The target is a response regulator.

Target sequence: MTRVMIVDDSEESRLLLKDFLLAHNHDVVGEASDGIEAIEKYYSIKPELIFLDLVMPNLDGLSVLKKIRSQDHSSKIIVITGNDDQNIFNECTKLGVLAFLIKPFNLNDVLDIIYFSNEITLMK

Starting nanobody, numbered sequentially along the chain: QLQLVESGGGLVQAGGSLRLSCTASGSVLLAGWFRQGPGKEREFVAYIQWIIDSTYYADSVKGRFTISRDNAKNTLYLQMNSLKSEDTAVYYCAATGNDPDSEAVWGKGTRVTVSS

Structure prediction before any mutation:
Amino acid sequence: MTRVMIVDDSEESRLLLKDFLLAHNHDVVGEASDGIEAIEKYYSIKPELIFLDLVMPNLDGLSVLKKIRSQDHSSKIIVITGNDDQNIFNECTKLGVLAFLIKPFNLNDVLDIIYFSNEITLMK
Amino acid sequence: QLQLVESGGGLVQAGGSLRLSCTASGSVLLAGWFRQGPGKEREFVAYIQWIIDSTYYADSVKGRFTISRDNAKNTLYLQMNSLKSEDTAVYYCAATGNDPDSEAVWGKGTRVTVSS
Repeated sequence: MTRVMIVDDSEESRLLLKDFLLAHNHDVVGEASDGIEAIEKYYSIKPELIFLDLVMPNLDGLSVLKKIRSQDHSSKIIVITGNDDQNIFNECTKLGVLAFLIKPFNLNDVLDIIYFSNEITLMK
Repeated sequence: QLQLVESGGGLVQAGGSLRLSCTASGSVLLAGWFRQGPGKEREFVAYIQWIIDSTYYADSVKGRFTISRDNAKNTLYLQMNSLKSEDTAVYYCAATGNDPDSEAVWGKGTRVTVSS
């Protein structure tokens, strides 16, 4: 049972991922549709794991990532993106992103990432 | 069922280098190295997301250790440079792949001893 926040401007994409996570016994404790909402909810909810889409209105996902990492290095962040831009991957990796999901992705990959991320945490 | 076999452990002097290998019997999505030193809990070392070649390191090994993989050989590597006595441990590879309720599969471990 992982406390998950989903950040994506696509309501359809958020609902699909949320329903999948709930069906597999993960708690979706928050959702955000833009970067400003994401930062506000991050601080109030303090999720264990964040799925973060990089392309959003108002404040993009890379800016959200930088803001979170300025104050918190412990939360686990998984980036969702439609692009395989190596410069973006490199920058996200320097900011401690745990994994990437490149659209279109297999929803079972989500479960494998969560499982492995929890193994890392338990072994600390 | 996915199986993992580590190799490459041994005795090495401080400041030296060693390369560990972990060969997988099937498809790998996520793979990593963990270690357990004498009298310590097992700890994370490095992790790779296989398909996109995205890597991730524990702070204690950044700049000294490099994780990589070879798709043709279905093999995970850990290049360990500038070794310290604190790196003495049994090193385990772990991976996930084919199972929808994925549990990590663990190798049996390979011992690395760093002497001064």

All structures and binding effects described here were computed, and none was measured.

## Variant 1: L30K

Versus the starting design, which was the first baseline, L30K was predicted to bind worse. It replaced a hydrophobic leucine in the binder's first binding loop, CDR1, with a charged lysine. Neither design settled into a reliable pose, so contacts could not explain the loss.

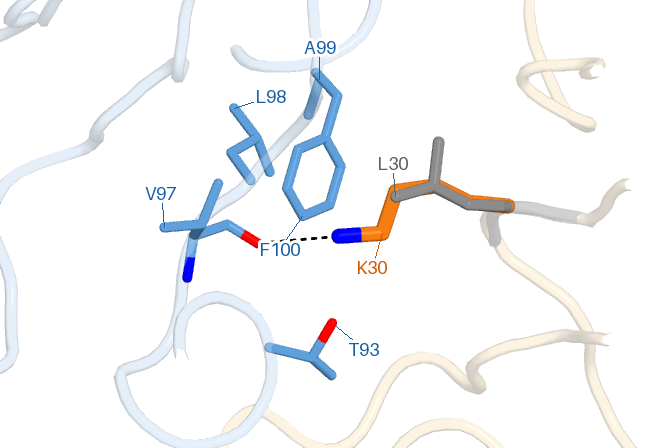
L30K near target T93, L98 and F100, with the old binder laid onto the new pose, the old side chain gray, the new one orange and target residues blue. Each close-up shows one of several predicted models, with close polar atoms joined by dashes; the text goes by what most predictions agree on, which may be fewer bonds.

## Variant 2: S102I

With S102I in the binder, predicted binding stayed about the same. A small polar residue in CDR3 became larger and hydrophobic, but the binder's placement remained uncertain and the mutation was not kept.

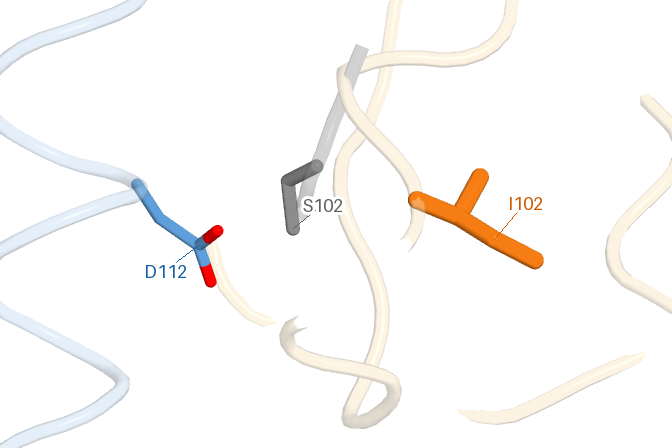
S102I with target D112.

## Variant 3: T96R

For the T96R variant, the computed affinity declined. A long, positive arginine replaced a compact threonine early in CDR3, and there was no dependable pose to show why this hurt.

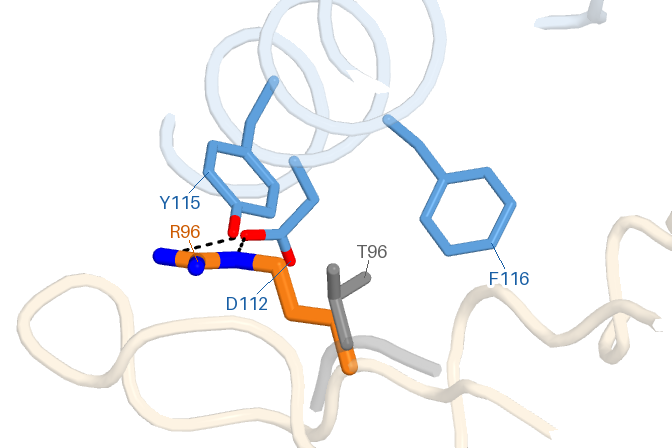
T96R with target D112, Y115 and F116.

## Variant 4: Q49I

Q49I gave a binder predicted to be looser than the baseline. Isoleucine removed the side chain's ability to hydrogen-bond at this CDR2 position, although no target partner could be assigned before or after.

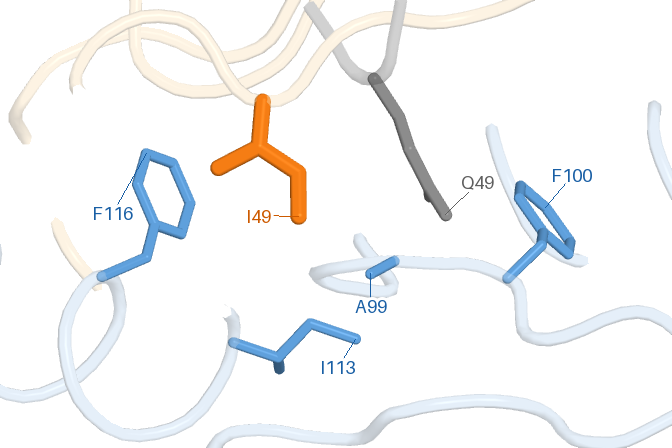
Q49I with target A99, F100, I113 and F116.

## Variant 5: Y47M + Q49I + I52M

Y47M + Q49I + I52M produced weaker modelled binding. CDR2 lost an aromatic ring and polar groups, and gained flexible methionines. Q49I had already been unfavorable alone, and the unresolved pose left the methionines' role unclear.

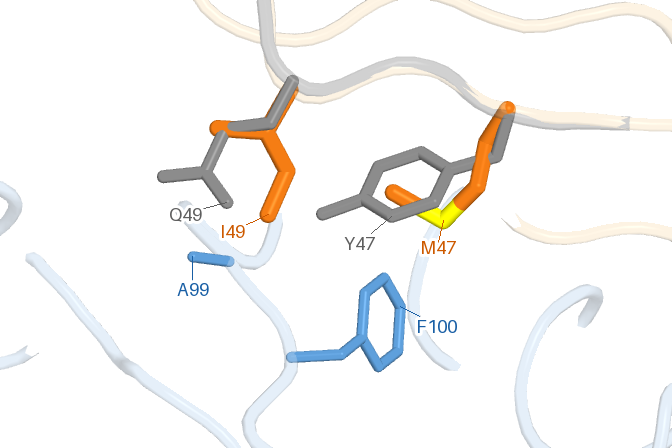
Y47M and Q49I near target A99 and F100, with the old binder laid onto the new pose.

## Variant 6: A31Y + T96V + E103F

The A31Y + T96V + E103F variant was predicted to bind worse. It added aromatic rings at the end of CDR1 and in CDR3, and removed the hydroxyl at binder position 96. No trustworthy contacts pointed to a cause.

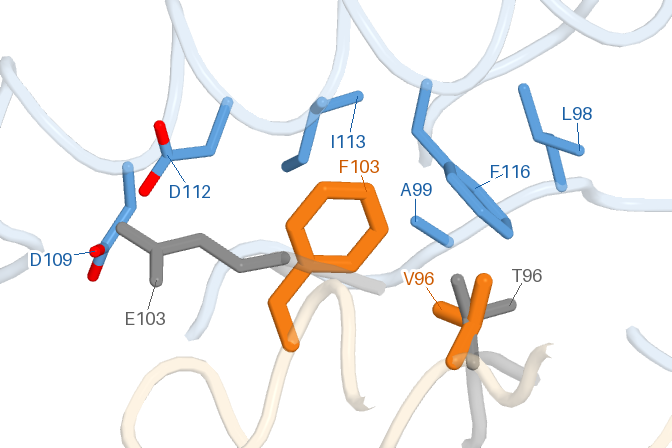
T96V and E103F near target L98, D112 and F116, with the old binder laid onto the new pose.

## Variant 7: Y47H + S54R + A104F

Against the baseline, Y47H + S54R + A104F was expected to bind worse. CDR2 received a smaller ring and a positive charge, and CDR3 a bulky phenylalanine. The binding geometry stayed uncertain, and the effects could not be separated.

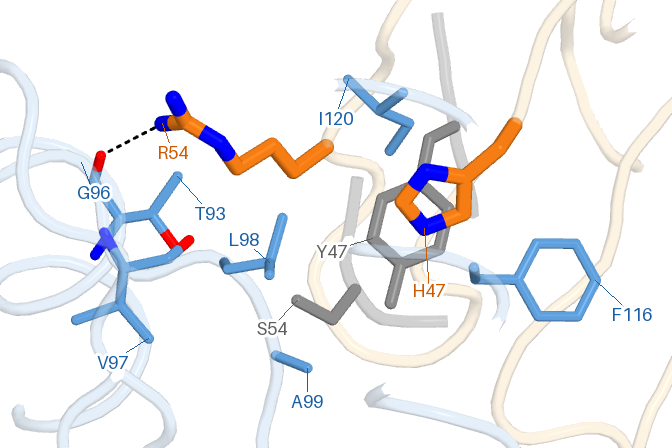
Y47H and S54R with target T93, L98, F116 and I120.

## Variant 8: A94W

When A94W was made, predicted binding went down. Tryptophan may have crowded the base of CDR3, where alanine needed little room, but there was no reliable complex to check this against.

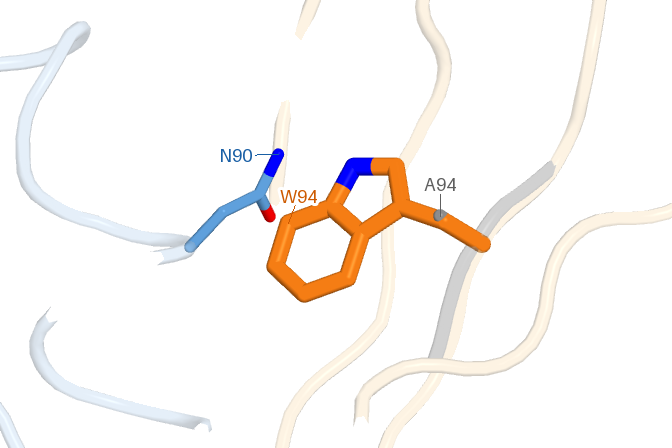
A94W near target N90, with the old binder laid onto the new pose.

## Variant 9: E103F

For E103F, the computed affinity held roughly steady. This CDR3 position appeared to tolerate an aromatic ring in place of a negative charge, though the pose remained unsettled. The mutation was not carried forward.

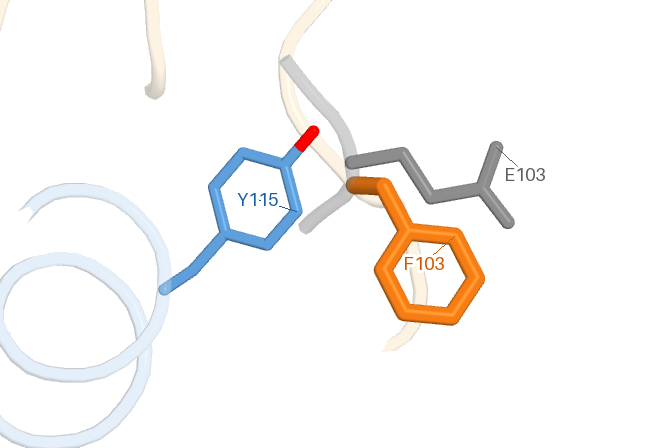
E103F with target Y115.

## Variant 10: G32N

G32N left the binder looser than the baseline in the prediction. It added a polar side chain to the strand after CDR1, where glycine had none. Contacts were too uncertain to interpret, and the starting design remained the baseline.

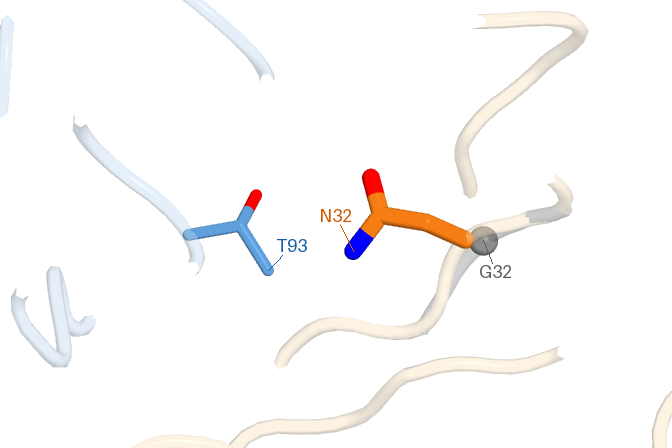
G32N near target T93, with the old binder laid onto the new pose.

## Variant 11: S54T

S54T produced tighter predicted binding and became the new baseline. The binder now adopted a well-defined pose, with its T54 in CDR2 resting against target F89 and F100. Threonine keeps serine's hydroxyl and adds a methyl group, which may have suited these aromatic rings or steadied the loop.

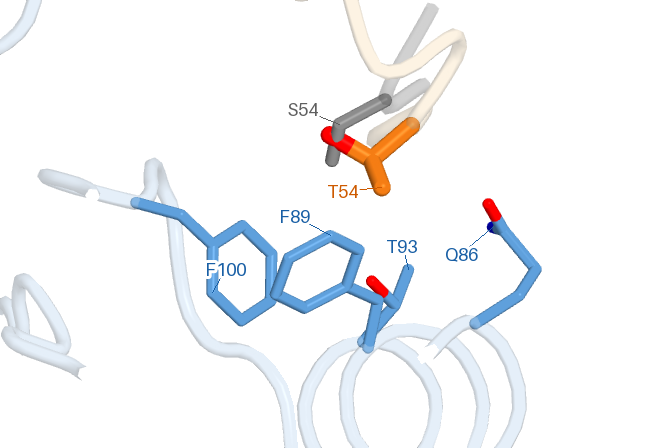
S54T with target Q86, F89, T93 and F100.

## Variant 12: G32I

With G32I, the modelled interface was weaker than the baseline's. Binder G32 had only grazed target F116, and with isoleucine the pose became unreliable. Since asparagine had also been unfavorable, lack of space seemed a likelier explanation than polarity.

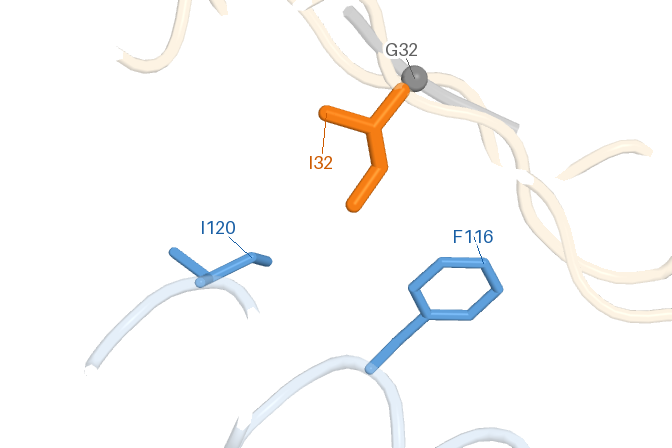
G32I with target F116 and I120.

## Variant 13: A31I + G97M + S102V

Versus the baseline, A31I + G97M + S102V was predicted to bind worse. Binder A31 had brushed target F116, and binder G97 had brushed target D112. The binder's S102 had lain against target L111 and D112, hydrogen-bonding to the latter. The variant had no dependable pose, perhaps because larger hydrophobic groups fitted poorly around that aspartate.

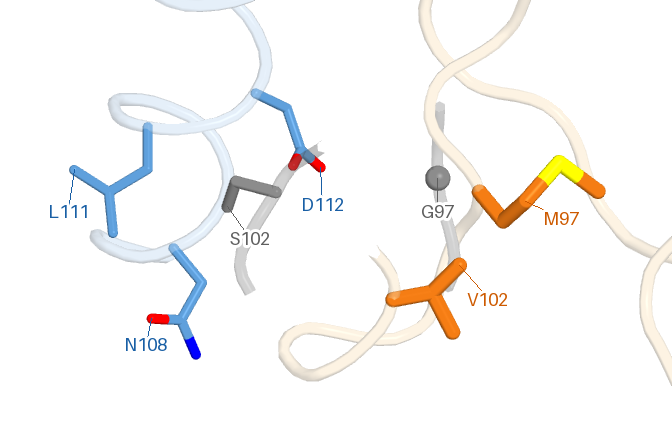
S102V and G97M near target N108, L111 and D112, with the variant laid onto the earlier pose.

## Variant 14: I52N + T54S + T96N

When I52N + T54S + T96N was introduced, computed binding fell. Binder I52 and T54 had both leaned on target F89 and F100, and binder T96 on target D112 and F116. The defined pose disappeared. Every mutation reduced nonpolar surface, but undoing S54T might alone have accounted for the loss.

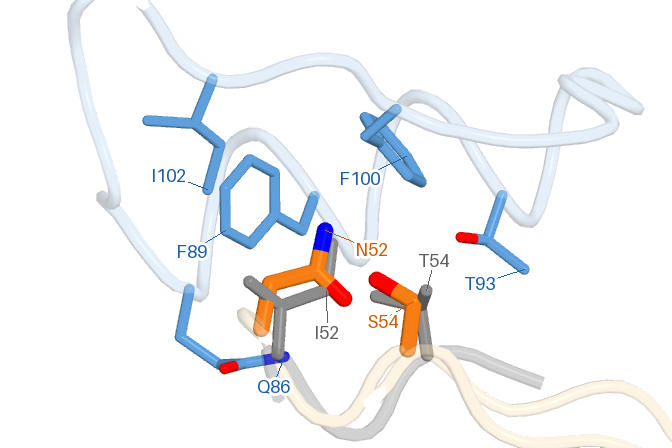
I52N and T54S with target F89, T93 and F100.

## Variant 15: L29N + G32Y + A104W

For L29N + G32Y + A104W, the predicted affinity declined. Binder L29 had packed against target D109 and D112, and binder A104 against target Y115, but the variant could not be placed with confidence. Tyrosine at binder position 32, beside target F116, was a plausible cause given the earlier results there.

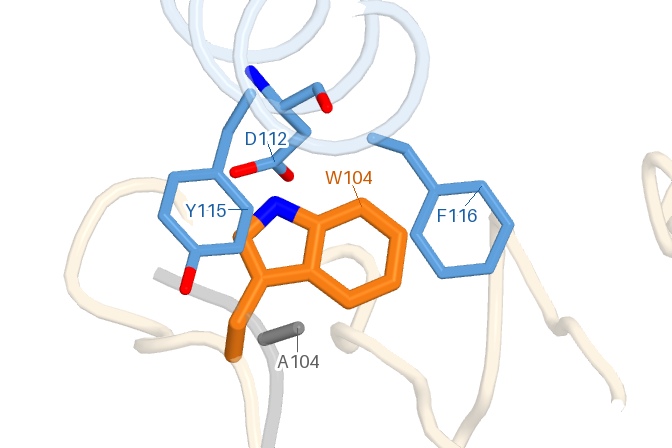
A104W near target D112, Y115 and F116, with the variant laid onto the earlier pose.

## Variant 16: G32R + T55R + Y56I

G32R + T55R + Y56I was modelled as a looser binder than the baseline. At the end of CDR2, binder T55 had lightly touched target T93, while binder Y56 had covered target G96 and L98. No clear pose survived. Losing the ring or adding charge may have mattered, but this variant also replaced binder G32.

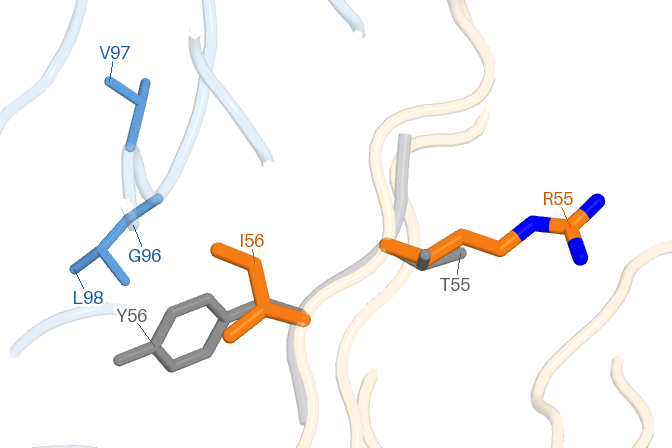
Y56I and T55R near target G96, V97 and L98, with the variant laid onto the earlier pose.

## Variant 17: Y47F + D99N + P100W

Y47F + D99N + P100W produced weaker predicted binding and an uncertain pose. Binder Y47 had hydrogen-bonded to the backbone of target L98 and packed against target L98, F116 and I120. In CDR3, D99 had only skimmed target D112, and P100 target N108 and L111. Phenylalanine lacks tyrosine's hydroxyl, so a lost hydrogen bond was one possible reason, and a loop reshaped by replacing proline was another.

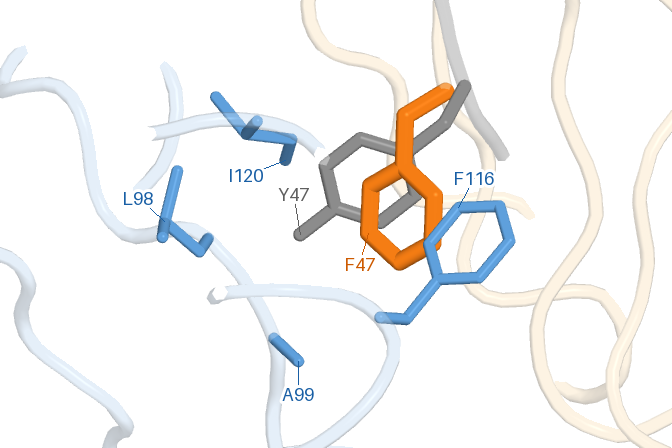
Y47F near target L98, F116 and I120, with the variant laid onto the earlier pose.

## Variant 18: I51N + D101S + S102G

The I51N + D101S + S102G variant was predicted to bind far better, and all three mutations joined S54T in the baseline. Binder positions 51 in CDR2 and 101 in CDR3 made no consistent target contact before or after. S102G gave up its packing and the hydrogen bond to target D112, leaving only light contact with target L111, D112 and Y115. Elsewhere, binder Y56 traded target G96 for T93, and binder T54 lost its packing against target F100.

These contacts did not explain so large a gain. Glycine may have let CDR3 relax, removing an aspartate may have eased repulsion from the acidic target helix, or asparagine may have suited CDR2 better. No variant tested these mutations separately.

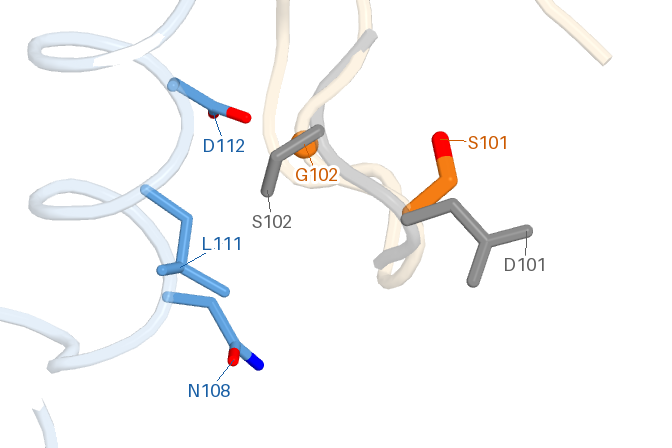
S102G and D101S with target N108, L111 and D112.

## Variant 19: A104V

Versus the baseline, A104V was predicted to bind better, and it was kept. Alanine at this CDR3 position had packed against target Y115, whereas valine reached both Y115 and F116. The added hydrophobic contact probably outweighed the loss of packing between binder E103 and target Y115. Phenylalanine and tryptophan here had appeared only in unfavorable combinations, so a size limit was possible but unproven.

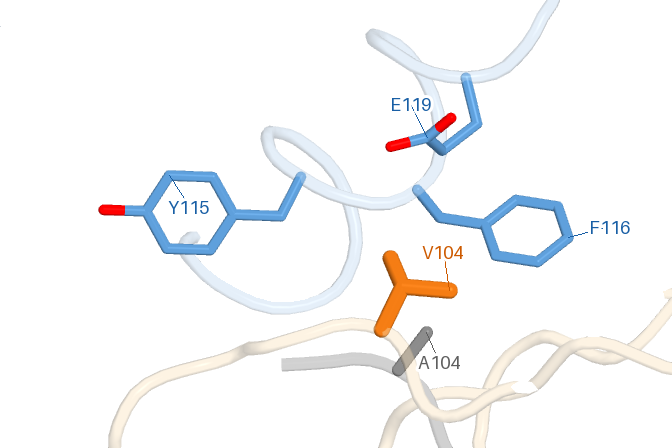
A104V with target Y115, F116 and E119.

## The best design and what the predictions favored

The best design carried I51N + S54T + D101S + S102G + A104V. It had a confidently modelled interface and was predicted to bind far better than the start.

Final sequence: QLQLVESGGGLVQAGGSLRLSCTASGSVLLAGWFRQGPGKEREFVAYIQWNIDTTYYADSVKGRFTISRDNAKNTLYLQMNSLKSEDTAVYYCAATGNDPSGEVVWGKGTRVTVSS

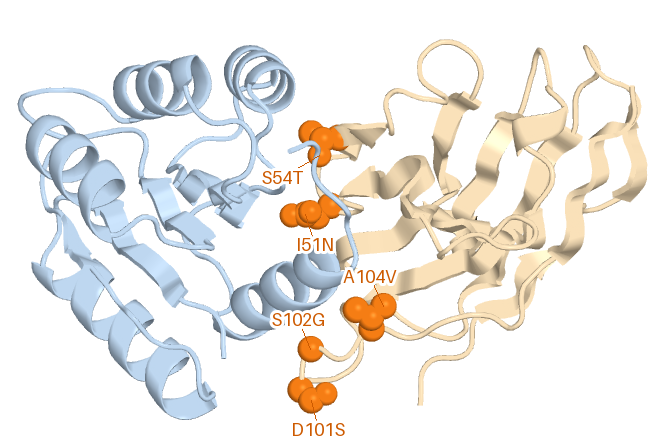
The whole final complex, with the target pale blue, the binder pale orange and the side chains that differ from the start as orange spheres.

The predictions favored broad, largely hydrophobic coverage of the target helix around F116, which was contacted by binder L30, F34, Y47, T96 and V104. Along the same stretch, binder L29 met target D109 and D112, binder F34 and W106 met target E119, and binder F44 and Y47 met target I120.

Beside that helix, the favored design offered polar groups to the target backbone: binder Y47 hydrogen-bonded to target L98, and binder Q49 to target F100. The binder's aliphatic I52 covered target F89 and F100, and its aromatic Y56 covered target T93 and L98.

Among binder mutations, the predictions favored small branched side chains, threonine at 54 and valine at 104, along with N51, S101 and G102 as a set. They argued against enlarging G32, putting tryptophan at 94, introducing lysine at 30 or arginine at 96, and exchanging the amide of Q49 for isoleucine.